User: The target is the ATP-dependent Clp protease adapter protein ClpS.

Target sequence: MPVHPSSVTTLPPRAAAAAPAPTRRAAPAATPAETAEPDRPWVTIVHNDPVNLMSYVSYVFRSYFGFTEARAEQLMLDVHNKGRAVVSNGTREEMERDVQAMHGYGLWATLSQDR

Starting minibinder: LSRRFRRLARRLRRLLREKPLSPLIRRGGAARVPDFARFAEDTGGDREAIEMLENAIAIIRAQ

Predicted complex (target, then binder):
Amino acid sequence: MPVHPSSVTTLPPRAAAAAPAPTRRAAPAATPAETAEPDRPWVTIVHNDPVNLMSYVSYVFRSYFGFTEARAEQLMLDVHNKGRAVVSNGTREEMERDVQAMHGYGLWATLSQDR
Amino acid sequence: LSRRFRRLARRLRRLLREKPLSPLIRRGGAARVPDFARFAEDTGGDREAIEMLENAIAIIRAQ
């Protein structure tokens, strides 16, 4: 289920999808830091939850953020083993969009500012 | 997707209206069931999608 309800047709990702899945293809963050950099002070944190399987979490990270399979799996393992992972950093508005997208996928995510 | 998947998704939607999950899960799925169908179609993970629906239902029932 996408974060954006107007995208009611849920089909496999393809160029012709009538209702696109939420994606953030703009630029996969180079390895997001656990703390925000000064000019990018906000982060999106995904937390472990009892509903979502590891393969689904990795799928969401690949589909939305455009991470490689290896990077998505690494972040997913941080969620599973450490309880959370920082998956994105940027402006408040950018991270609010990422948090809402994660909620649309059914993941537990929060916005945080290191400062 | 199977009849079992659709039945579980409808059941979860009904349960979420009556007994919401944690605040973060409620926010992400409060008005709607997460769309695991796309995951299943993209990856062939039909059994995983069913398992996640079952997990959600079990958690709501345990609350």

All structures and outcomes here are computed predictions, with no measurement behind them. What does the replacement I59F do?

Expert: I59, in the binder's third helix, touches the target's P50. With phenylalanine the design ranks higher and becomes the best so far. The pose shifts, and the ring meets both P50 and V51 of the target, probably covering this nonpolar loop patch more fully.

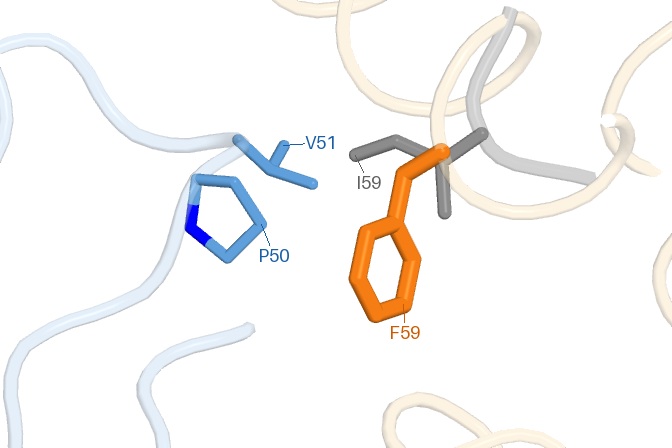
I59F beside target P50 and V51, with the old side chain in gray, the new one in orange and target residues in blue. Here and below, any dashes link polar atoms that lie close in one sampled model; some don't hold up in repeat predictions, and the text doesn't count them.

User: What about M52N?

Expert: The binder's M52, also in helix 3, lies against target N52, L53 and Y56. Predicted binding is much weaker, so methionine stays. In a shifted pose, the asparagine hydrogen-bonds to target N52 and the L53 backbone but misses Y56, and binder T43 leaves target Y59. The new polar bonds apparently cannot replace methionine's long nonpolar reach.

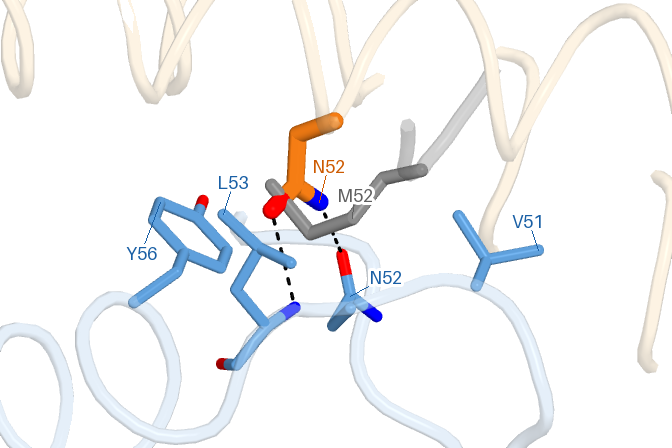
M52N with target V51, N52, L53 and Y56.

User: How does R27S fare?

Expert: R27, in binder helix 2, contacts target H103 and W108, with a backbone hydrogen bond to H103. The variant ranks lower and is dropped. Serine touches only H103, likely being too short to reach W108. Binder T43 and F59 also lose their respective contacts with target Y59 and V51.

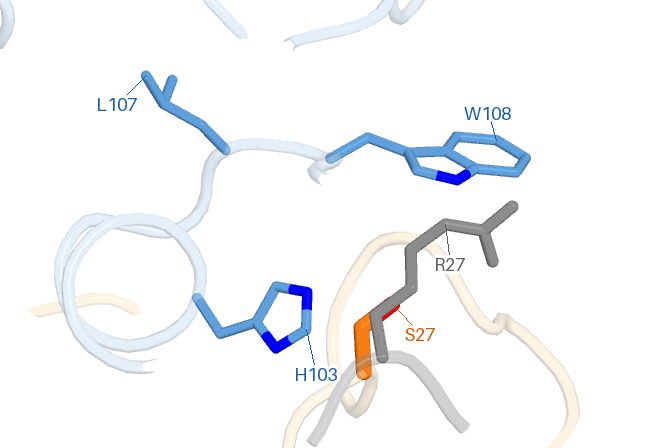
R27S near target H103, L107 and W108.

User: What if one step combines D35A and F36V?

Expert: Both sit in helix 2, where D35 has no steady partner and F36 touches target Y56. The modelled interface improves, and both replacements are carried forward. A35 meets target Y105, while V36 makes no steady contact. The pose shifts, bringing binder R32 against target V51 and into hydrogen bonds with N52 and the G106 backbone. Smaller side chains may let the helix settle differently, though neither replacement can be credited alone.

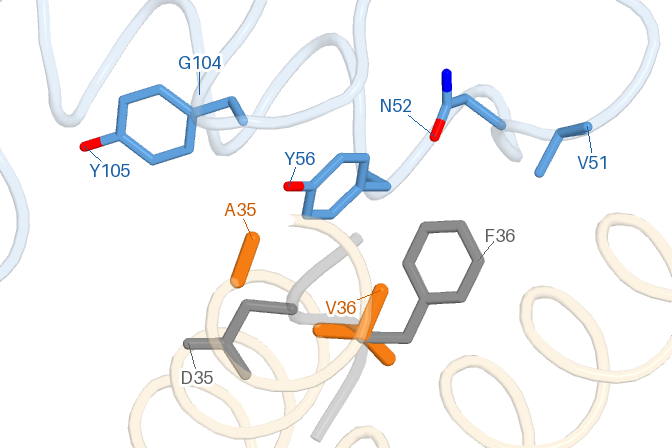
D35A and F36V with target V51, N52, Y56, G104 and Y105.

User: What does reversing a charge with E51K do?

Expert: E51, in helix 3, rests against target L53. The ranking is about the same, and glutamate stays. Lysine touches L53 too, suggesting that this contact depends on the side chain's carbon stem more than on its charge.

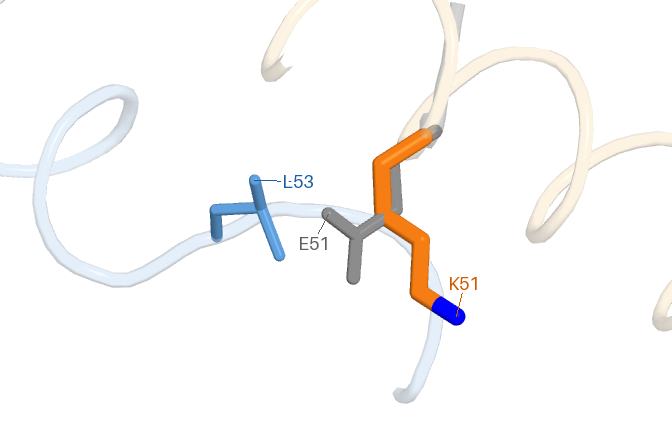
E51K beside target L53.

User: And F39I together with E51M?

Expert: F39, in helix 2, lies against target Y56 and Y59, and E51 against target L53. The pair comes out far behind in the prediction and is discarded. No reliable binding arrangement emerges, so there are no new contacts to interpret. Losing the ring beside two tyrosines is a plausible cause, but this step does not separate the replacements.

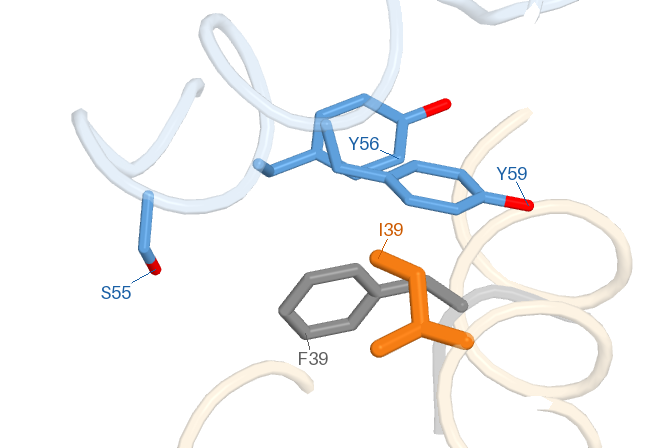
F39I with target S55, Y56 and Y59.

User: What happens with E51V alone?

Expert: This again replaces the glutamate next to target L53. Predicted binding is essentially unchanged, so the best design so far keeps E51. The pose shifts, yet valine still meets L53, which seems to accept quite different neighbours at this position.

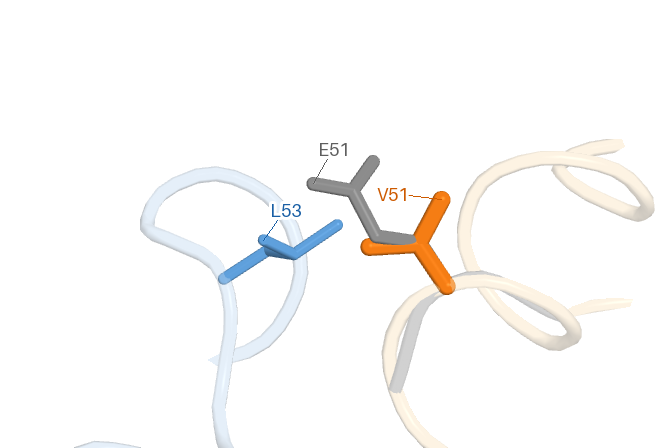
E51V beside target L53, with the old binder laid onto the new pose.

User: How about R38Y with M52K?

Expert: R38, in helix 2, only grazes target A19, P20, A21 and Y59, while M52 sits against target N52, L53 and Y56. The predicted effect is strongly negative, and neither is kept. The binder cannot be placed with confidence. A charge in methionine's largely nonpolar site could be responsible, although R38Y may contribute.

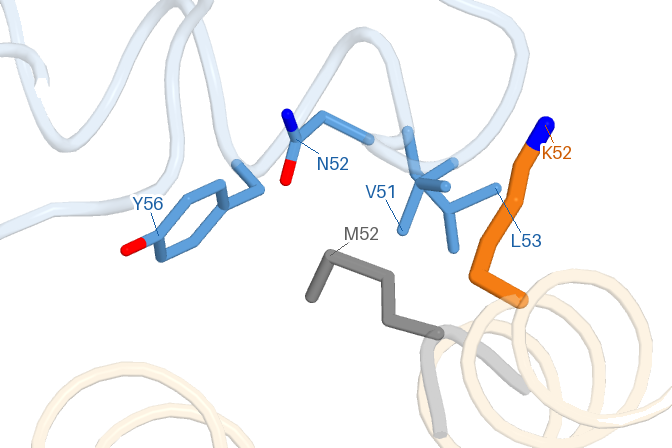
M52K with target V51, N52, L53 and Y56, the variant laid onto the earlier design's pose.

User: What comes of R32N plus F39L?

Expert: R32, in helix 2, touches target V51 and hydrogen-bonds to N52 and the G106 backbone, while F39 contacts target Y56 and Y59. This variant ranks far lower and is set aside. Its position on the target is uncertain. Asparagine has less reach and leucine lacks an aromatic face, and either loss might matter.

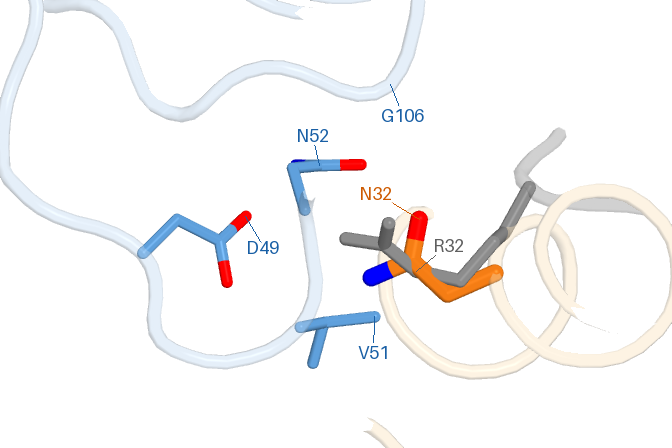
R32N near target D49, V51, N52 and G106.

User: And R32L by itself?

Expert: The same arginine is replaced, with its contacts to target V51, N52 and G106. The design comes out about level, and R32 stays. Leucine keeps the V51 contact without the hydrogen bonds, while binder V36 gains target Y56 and binder A56 gains target V51. Either the added packing compensates, or those bonds contribute little.

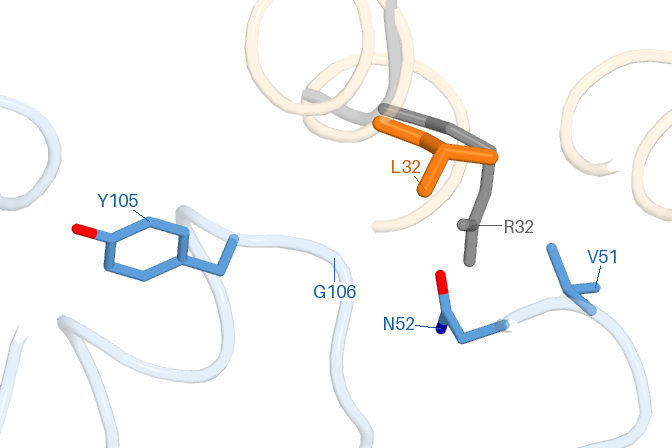
R32L with target V51, N52, Y105 and G106, the old binder laid onto the new pose.

User: What if R32L comes with E48R?

Expert: Besides that arginine, this step changes E48, which touches target L53 from helix 3. The modelled interface deteriorates sharply, and the pair is dropped. In a shifted pose, R48 keeps the L53 contact and hydrogen-bonds to target S55, but L32 only brushes target V51 and N52. Binder A56 gains target V51, and binder T43 loses target Y59. Since R32L alone is neutral, the charge reversal at 48, alone or in combination, is the likely cause.

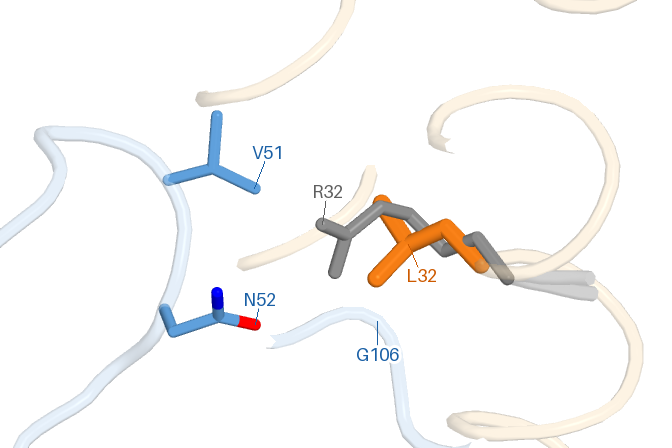
R32L beside target V51, N52 and G106.

User: How do F39I and D42N do together?

Expert: F39 contacts target Y56 and Y59, and D42, one helical turn along, touches Y59 and hydrogen-bonds to it. Predicted binding is far weaker, so both original residues stay. No dependable pose is found. Both replacements could disturb the contact with Y59, and their shares cannot be separated.

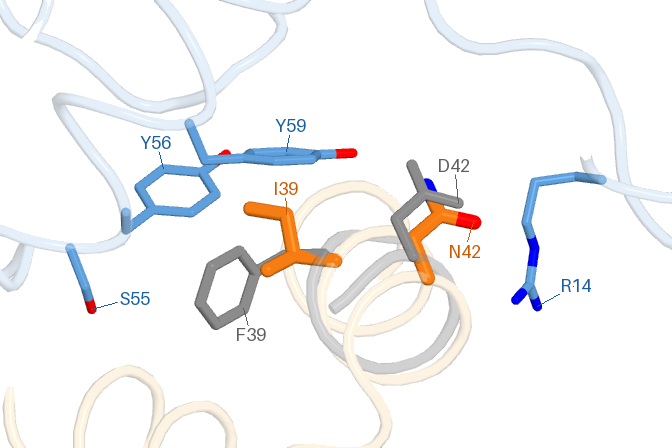
F39I and D42N with target R14, S55, Y56 and Y59, the variant laid onto the earlier design's pose.

User: What does M52R give?

Expert: M52 nestles against target N52, L53 and Y56. Arginine puts the design far behind in the prediction and is not adopted. The complex is too uncertain to read contacts from. Arginine has ample length, so together with the asparagine and lysine variants this suggests a need for nonpolar character.

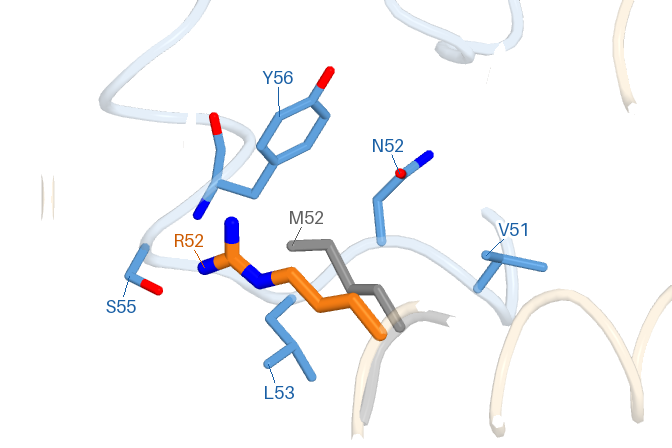
M52R with target V51, N52, L53, S55 and Y56, the variant laid onto the earlier design's pose.

User: And F39V?

Expert: Here only the ring against target Y56 and Y59 is replaced. The design ranks much lower, so F39 remains. There is no trustworthy pose, but this step shows that a change at 39 suffices for a large loss. Like isoleucine and leucine in the paired steps, valine probably cannot supply the broad, flat surface that suits two tyrosines.

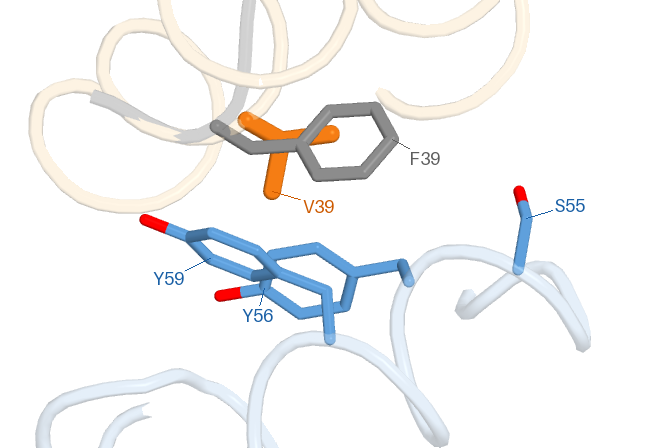
F39V with target S55, Y56 and Y59, the variant laid onto the earlier design's pose.

User: What about G28I?

Expert: G28, in helix 2, has no lasting contact with the target. The predicted effect is positive, making this the best design so far. Isoleucine reaches target H103, G106 and W108. Nearby, binder L24 gains H103 and W108, and binder I25 gains W108. The side chain probably fills a gap and creates a continuous nonpolar face against those rings, and replacing glycine may also steady the helix.

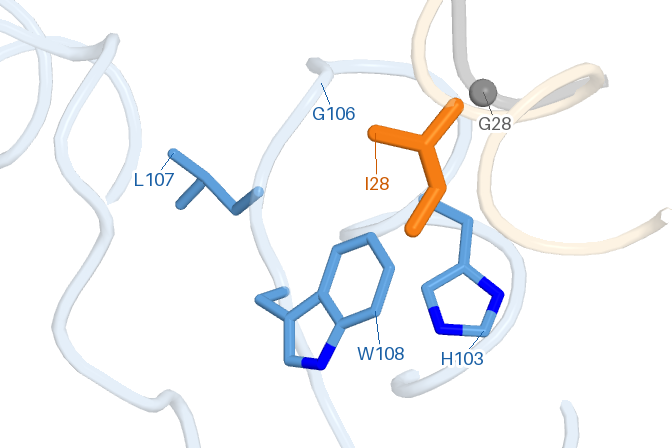
G28I with target H103, G106, L107 and W108.

User: How does R32H compare?

Expert: R32 now touches target V51 and G106 and hydrogen-bonds to N52 and the G106 backbone. The ranking hardly moves, and arginine is retained. Histidine keeps the N52 bond and touches G106. As with leucine, a subset of arginine's contacts seems to be enough.

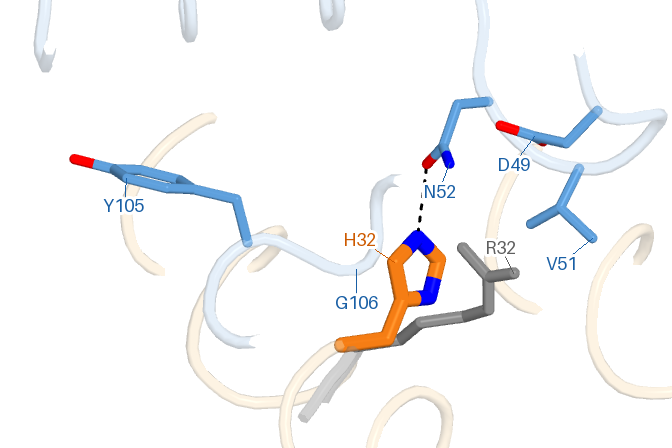
R32H near target D49, V51, N52, Y105 and G106.

User: Which design is best overall?

Expert: The one carrying G28I, D35A, F36V and I59F, which ranks far higher than the start and has a confidently predicted interface.

Its sequence: LSRRFRRLARRLRRLLREKPLSPLIRRIGAARVPAVARFAEDTGGDREAIEMLENAIAFIRAQ

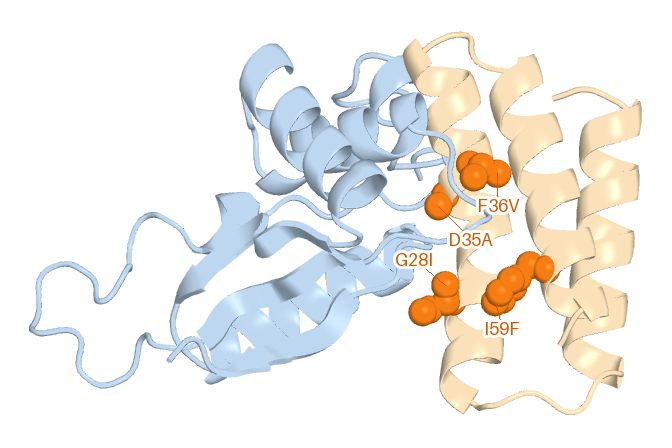
The whole final complex, with the target in pale blue, the binder in pale orange and side chains that differ from the start as orange spheres.

User: What does this target want from a binder?

Expert: The predictions favor a nonpolar core, with aromatic F39 against target Y56 and Y59, and long, uncharged M52 against target N52, L53 and Y56. They also favor extending that surface, with I28 against target H103 and W108, and F59 over target P50 and V51. Near target H103, binder position 27 does better with arginine than with serine, and the small A35 and V36 are favored as a pair.

Binder position 51 tolerates lysine or valine, and position 32 leucine or histidine, without gain. The changes to avoid, by these predictions, are polar or charged side chains at binder position 52, smaller aliphatic ones at 39, and arginine at 48, at least alongside R32L.